# Refining a minibinder against a DUF4352 protein

The target is a DUF4352 domain-containing protein from Nonomuraea, possibly just one domain of it. Its binding site consists mostly of loops, with short stretches of strand and helix.

Target sequence: MSVTVNQLVAAATPASDLLKPKAGAKLVAVQVTLVNTSQAVYGDAPSNGAWLIDTQGQQYRSSVHGVREGQSFGGSATINAGDSRKGMIVFEVPEGAVPAKFQFALDSGYAEQKGEWALS

Starting 78-residue minibinder: GPWEVESTEEPTAVIVYDPEGNEPPIPLELASPRQARLFVRYFRRNAHLARTDEGAQALHKAFYRALKRRAERRLARR

Folding the sequences together gives this model.
């Protein structure tokens, strides 16, 4: 499995009026491309394995918020061998937080190898 | 005390959390509303194993791996 961070959306737009960030919070989205480089079908909920780290060292797990800038992976991303999937992983963070790093592990976070990407 | 699980407004997602507030809650996405409901029942039945953050995640890990094995067997049968 190959993992690419395509872009950071530092101030993402909530997709729903019903599920907005808390007062004093904002949405940050990280666009990720997963390429299945194996010969077996890959199934996962990729947001379960993602973390955002801000410049102050605070860690945030992904949130279930949607954003207008792109679709999330959802709970059932299925990627055939040789295929790819692009999606947003969304985080609810304090408005003053500045994203610094994105961490990701396959298998809903249970793979032993973690990737880390600089965002700033 | 043992960690708890709640449904969310998103029917495919749940939150597992420490009722004492010592650790941040963990949102988890499941493949369907049915799997989310099954996970809630499974978690509660096994809550005595979820006394820490690591224990709660171990329950989700076991659930995830069981679903993955079932999916693999289904593909092998065609």
């Amino acid at each position: 499995m190959s993992v690419t961070v395509n872009q950071l959306v530092a101030a993402a737009t909530p997709a729903s009026d019903l599920l907005k960030p808390k007062a004093g919070a904002k949405l940050v989205a990280v666009q990720v491309t997963l390429v299945n480089t194996s010969q077996a079908v890959y199934g996962d909920a990729p947001s379960n394995g993602a973390w955002l780290i801000d410049t102050q060292g605070q860690q945030y797990r992904s949130s279930v918020h949607g954003v207008r800038e792109g679709q999330s992976f959802g709970g059932s991303a299925t990627i055939n061998a040789g295929d790819s999937r692009k999606g947003m992983i969304v985080f609810e963070v304090p408005e003053g937080a500045v994203p610094a790093k994105f961490q990701f592990a396959l298998d809903s976070g249970y793979a032993e190898q973690k990737g880390e990407w600089a965002l700033s | 005390g043992p960690w708890e699980v709640e449904s969310t407004e998103e029917p495919t997602a749940v939150i597992v959390y420490d009722p004492e507030g010592n650790e941040p809650p963990i949102p988890l996405e499941l493949a369907s509303p049915r799997q989310a409901r099954l996970f809630v029942r499974y978690f509660r039945r096994n809550a005595h194993l979820a006394r820490t953050d690591e224990g709660a995640q171990a329950l989700h890990k076991a659930f995830y791996r069981a679903l993955k094995r079932r999916a693999e067997r289904r593909l092998a049968r065609r």

Structures and outcomes here are computed, not measured: each effect rests on a structure prediction model's score for the interface. Each candidate changes the incumbent, the best binder so far, and is compared with it.

## Gln57→Tyr and His60→Tyr

In the binder's second helix, Gln57 hydrogen-bonds to target Arg61 and, through its backbone, Tyr110. Binder His60 packs against and hydrogen-bonds to that tyrosine. What if both become tyrosine?

The candidate is predicted to bind far worse. No reliable pose emerges, so crowding by the larger rings is only a guess.

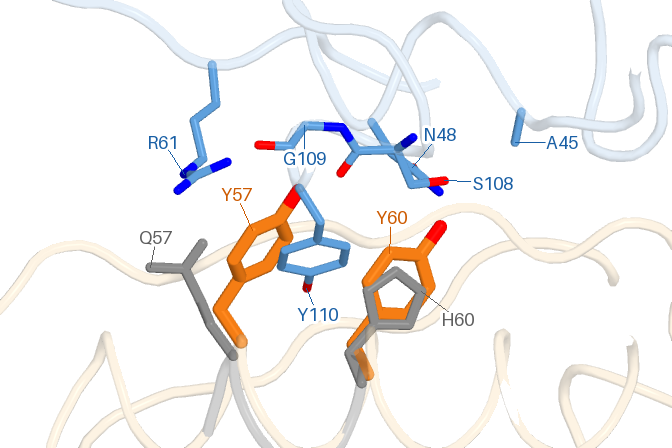
Gln57→Tyr and His60→Tyr laid onto the earlier pose, with old side chains gray, new ones orange and target residues, including Arg61 and Tyr110, blue. In every panel, a dashed line is a polar contact in that particular model; the text counts only contacts that most of the models share.

## His60→Ala

What happens when only His60, the partner of target Tyr110, shrinks to alanine?

Predicted affinity is far lower. Again the binder cannot be placed with confidence, suggesting that histidine's ring and hydrogen bond help anchor it.

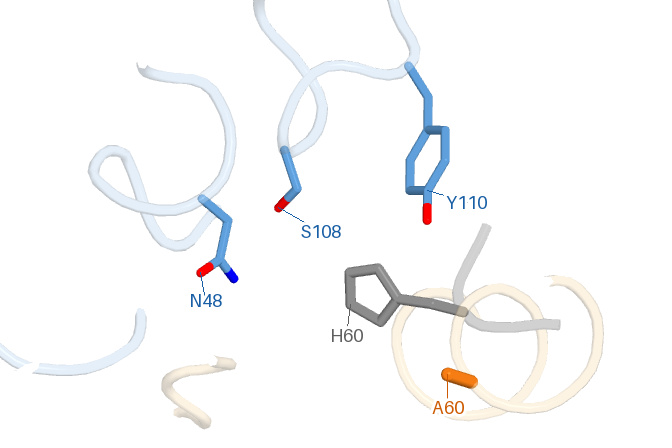
His60→Ala beside target Asn48, Ser108 and Tyr110.

## Glu10→Val

Glu10, in a binder loop, rests against target Val64. How does valine compare?

It is superior by the score, and Val10 is carried forward. It touches the same target valine, where a nonpolar neighbor probably suits better than a carboxylate.

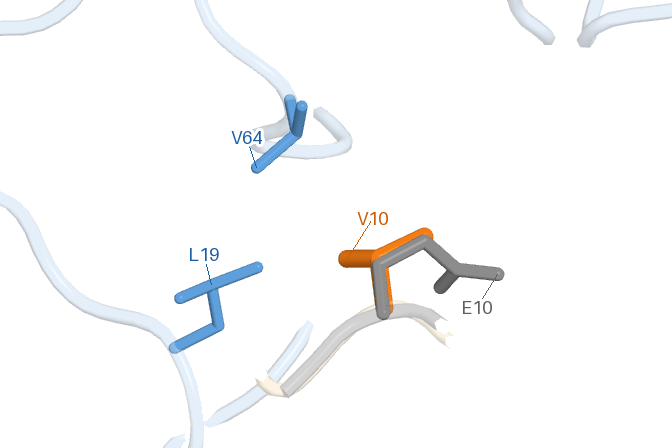
Glu10→Val with target Leu19 and Val64.

## Ala31→Tyr

Binder loop residue Ala31 grazes target Gly75 and Ser76. What does tyrosine do here?

This candidate is predicted to bind far worse. Tyr31 hydrogen-bonds to the backbones of target Gly43 and Gly75 and lies against Asp44 and Ser76, but contacts with Gly74 and Arg61 disappear elsewhere. Accommodating the ring may shift the binder.

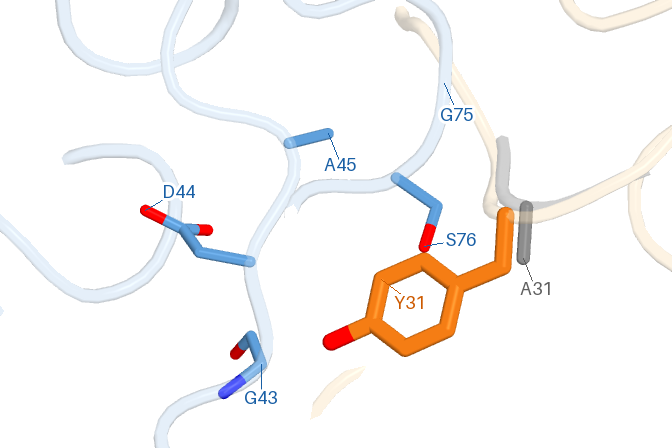
Ala31→Tyr among target Gly43, Asp44, Gly75 and Ser76.

## Tyr64→Trp

Tyr64, on the binder's second helix, lies against target Asp107 and Ser108 and hydrogen-bonds to the aspartate. How does tryptophan fare?

Predicted affinity is lower. Trp64 keeps the packing but bonds to target Ser108 instead, perhaps a poor exchange for pairing a hydroxyl with a charged acceptor.

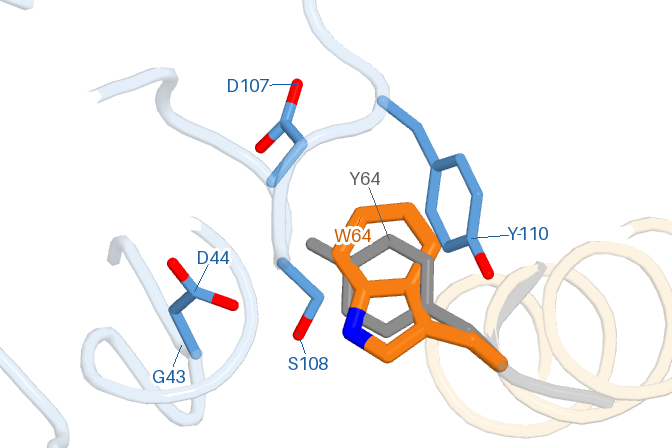
Tyr64→Trp near target Asp107 and Ser108.

## Glu29→Ser

In the binder's third strand, Glu29 touches target Gly74 and Gly75 and hydrogen-bonds to Ser47 and, through its backbone, Asn48. What follows from shortening it to serine?

Predicted affinity is about the same, and the incumbent stays. Ser29 keeps only the backbone bond, while a new backbone bond between binder Ala31 and target Gly75 may offset the losses.

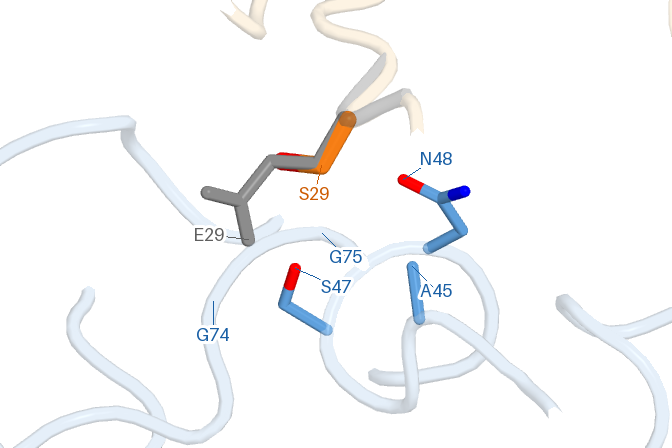
Glu29→Ser with target Ser47, Asn48, Gly74 and Gly75.

## Pro27→Ala and Arg65→Tyr

Binder Pro27, in the third strand, leans on target Arg61, while Arg65 in the binder's second helix has no stable target partner. What do alanine and tyrosine bring?

The pair is predicted to bind better, and both join the incumbent. Ala27 makes only glancing contact, whereas Tyr65 packs against target Asp107 and Tyr110 and hydrogen-bonds to the aspartate. Binder Tyr64 also gains contact with target Gly43 and Asp44. The broader aromatic patch may help, but neither change is tested alone.

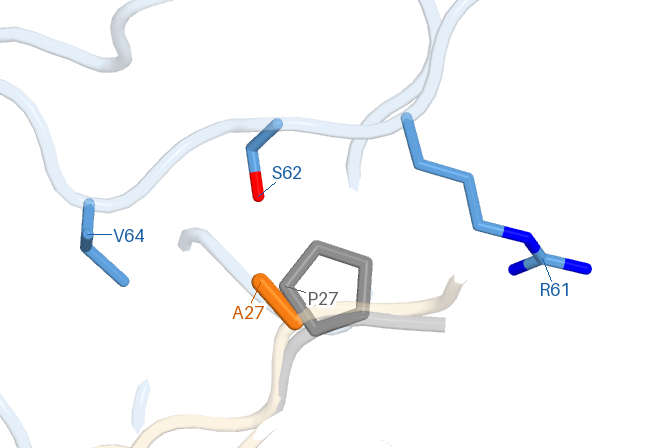
Pro27→Ala beside target Arg61, Ser62 and Val64.

## Gln57→Trp

Binder Gln57 links target Arg61 and Tyr110 through hydrogen bonds. What if tryptophan takes its place?

By the score, the candidate is far inferior. Trp57 packs against both and keeps the backbone bond to Tyr110, but loses the bond to Arg61. A slim polar amide seems to fit better than a bulky ring.

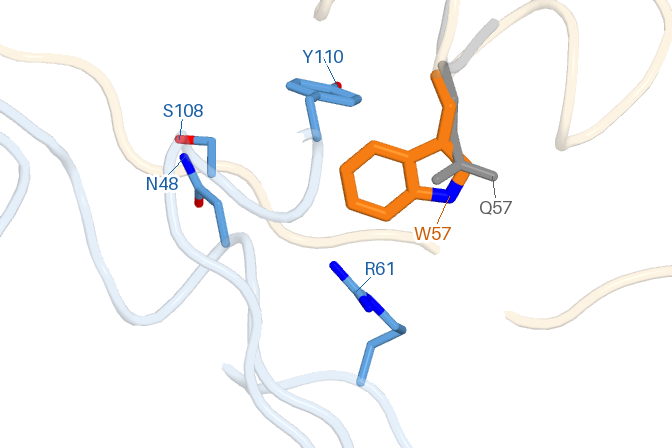
Gln57→Trp with target Arg61 and Tyr110.

## Glu29→Gln

Binder Glu29 now hydrogen-bonds to the backbone of target Gly75, besides its own backbone bond to Asn48. How does its neutral counterpart compare?

Predicted affinity is higher, so Gln29 is kept. It retains the bond to target Asn48 and settles against Gly74. Since neutral serine brings no gain, the benefit may come from removing the charge while preserving length.

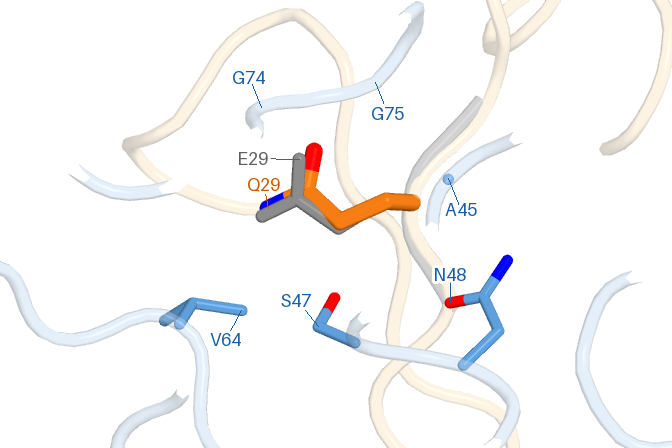
Glu29→Gln near target Asn48, Gly74 and Gly75.

## Gln57→Lys and Tyr64→Met

Binder Gln57 bonds to target Arg61 and Tyr110, and binder Tyr64 covers target Asp44, Asp107 and Ser108. What happens with lysine and methionine?

The candidate is predicted to bind far worse. Lys57 puts positive charge beside target Arg61, Met64 touches only target Ser108, and binder Tyr65 loses its contacts. Repulsion and lost aromatic packing could both contribute.

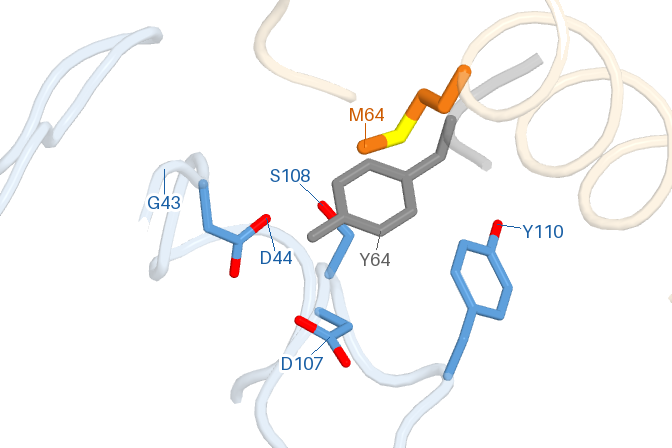
Tyr64→Met with target Asp44, Asp107 and Ser108.

## Ile26→Trp and Tyr64→Arg

Ile26, in the binder's third strand, touches target Arg61, while binder Tyr64 meets target Asp44 and Asp107. How do tryptophan and arginine fare together?

They are inferior by the score. Trp26 still touches Arg61, and Arg64 forms salt bridges with both aspartates. However, binder Val10 loses its packing, and binder Gln57 and Tyr65 lose hydrogen bonds. These losses may outweigh the charge pairing, though either change could be responsible.

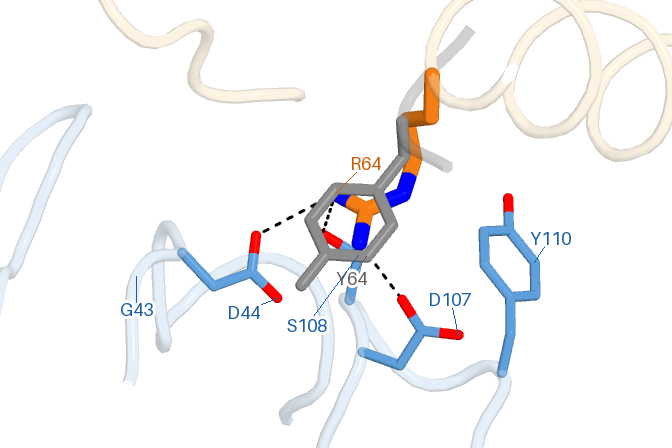
Tyr64→Arg among target Asp44, Asp107, Ser108 and Tyr110.

## His60→Lys

Binder His60 still packs against and bonds to target Tyr110. What does a flexible, charged lysine do instead?

Predicted affinity is much lower. Lys60 gives up that tyrosine and sits near target Arg61, while binder Gln57 loses its hydrogen bonds. Repulsion probably adds to the cost of removing histidine.

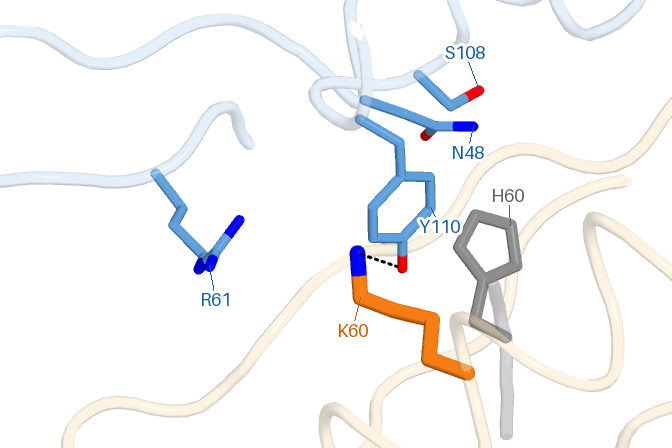
His60→Lys near target Arg61 and Tyr110.

## Leu28→Ala and Leu30→Tyr

Binder Leu28, in the third strand, brushes target Asn48, and Leu30 in the following loop skims target Gly75. What comes of alanine and tyrosine here?

The result is far inferior by the score. Both new residues remain in faint contact with the target, so the contacts do not explain it. The leucines may support the binder's own fold.

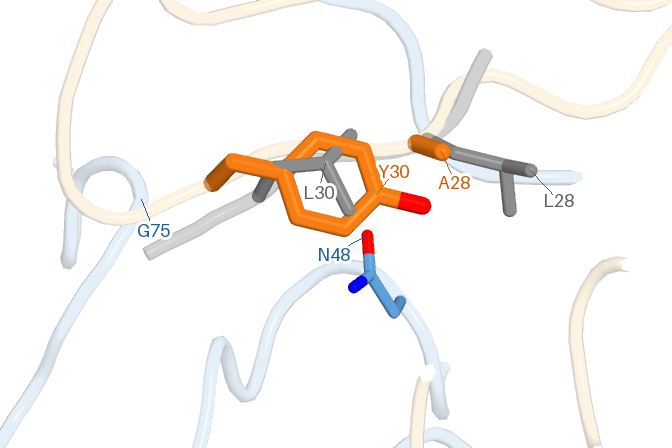
Leu28→Ala and Leu30→Tyr with target Asn48 and Gly75.

## Asp53→Leu

Asp53, in the binder's second helix, only just reaches target Arg61. What is the effect of leucine?

The candidate is roughly level by the score and is not kept. Leu53 has no lasting target contact. Binder Gln57 loses its bond to Arg61 as contacts with target Gly43 and Val41 appear elsewhere, so that bond seems replaceable.

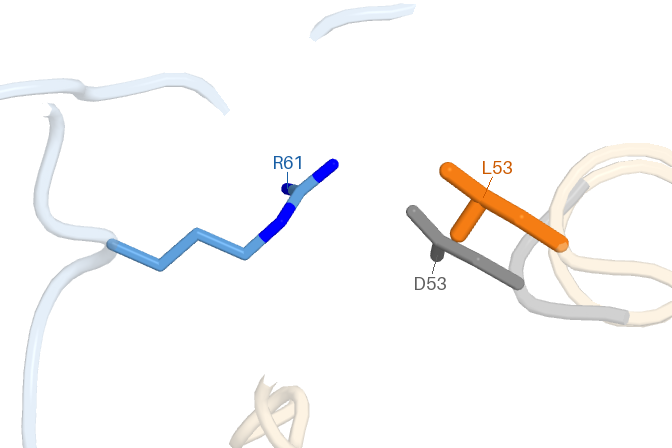
Asp53→Leu beside target Arg61.

## Glu72→Leu

Further along that helix, binder Glu72 makes no consistent contact with the target. How does leucine compare?

It is predicted to bind about equally well, and the incumbent stands. Leu72 finds no partner either, which probably explains the indifference.

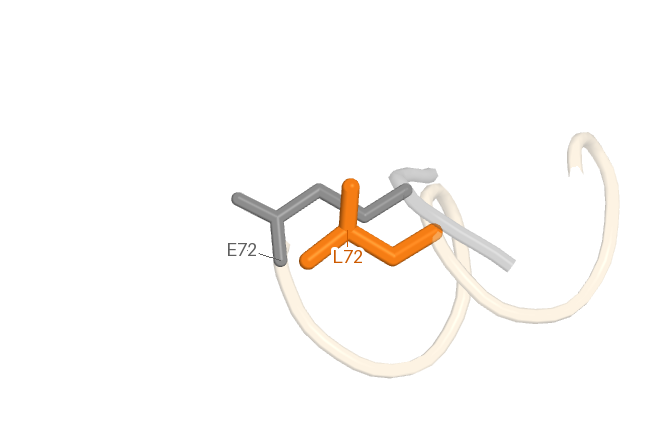
Glu72→Leu, with no target residue close enough to draw.

## Leu30→Lys and Lys61→Glu

Binder Leu30 lightly touches target Gly75, and Lys61 in the binder's second helix rests on target Tyr110. What if they become lysine and glutamate?

Predicted affinity is far lower. The binder adopts a different pose, with Lys30 lacking a steady partner and Glu61 touching target Gly75 and bonding to Ser76. Either the charge reversal or the missing leucine might unsettle the original arrangement.

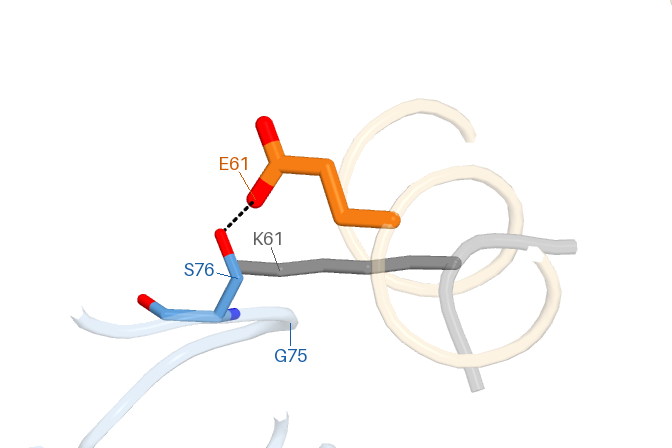
Lys61→Glu near target Gly75 and Ser76, with the old binder laid onto the new pose.

## What the target wants from a binder

The best design carries Glu10→Val, Pro27→Ala, Glu29→Gln and Arg65→Tyr. It is predicted to bind far better than the start, with a confidently modelled interface.

Final sequence: GPWEVESTEVPTAVIVYDPEGNEPPIALQLASPRQARLFVRYFRRNAHLARTDEGAQALHKAFYYALKRRAERRLARR

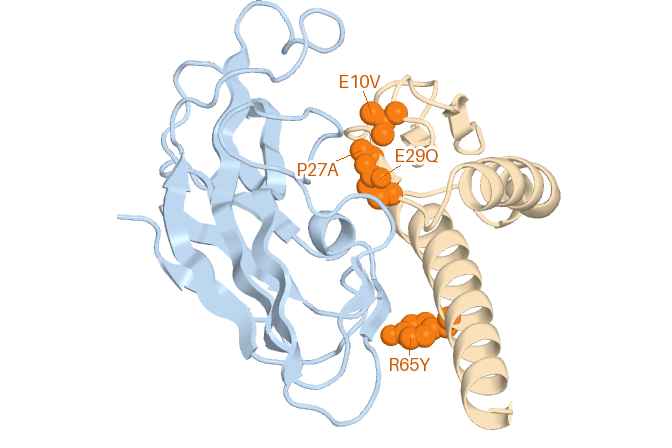
The final complex, with the target pale blue, the binder pale orange and side chains that differ from the start as orange spheres.

The predictions favor a binder helix presenting glutamine at 57 to target Arg61, histidine at 60 to target Tyr110, and tyrosines at 64 and 65 that combine packing with hydrogen bonds to target Asp107. The evidence for Tyr65 is shared with the small Ala27. Binder Lys61 lies on target Tyr110, and binder Lys68 forms a salt bridge with target Asp107.

Beside the helix, the predictions favor nonpolar valine at binder position 10 against target Val64, and a long, neutral amide at 29 near target Asn48 and Gly74. Binder Ala13 and Ile26 add packing on target Val64 and Arg61, respectively, while binder positions 53 and 72 tolerate leucine.

The predictions disfavor replacing binder His60 or Tyr64, placing large rings at 31 or 57, and bringing positive charge near target Arg61. Paired changes also suggest leaving binder Leu28, Leu30 and Lys61 alone.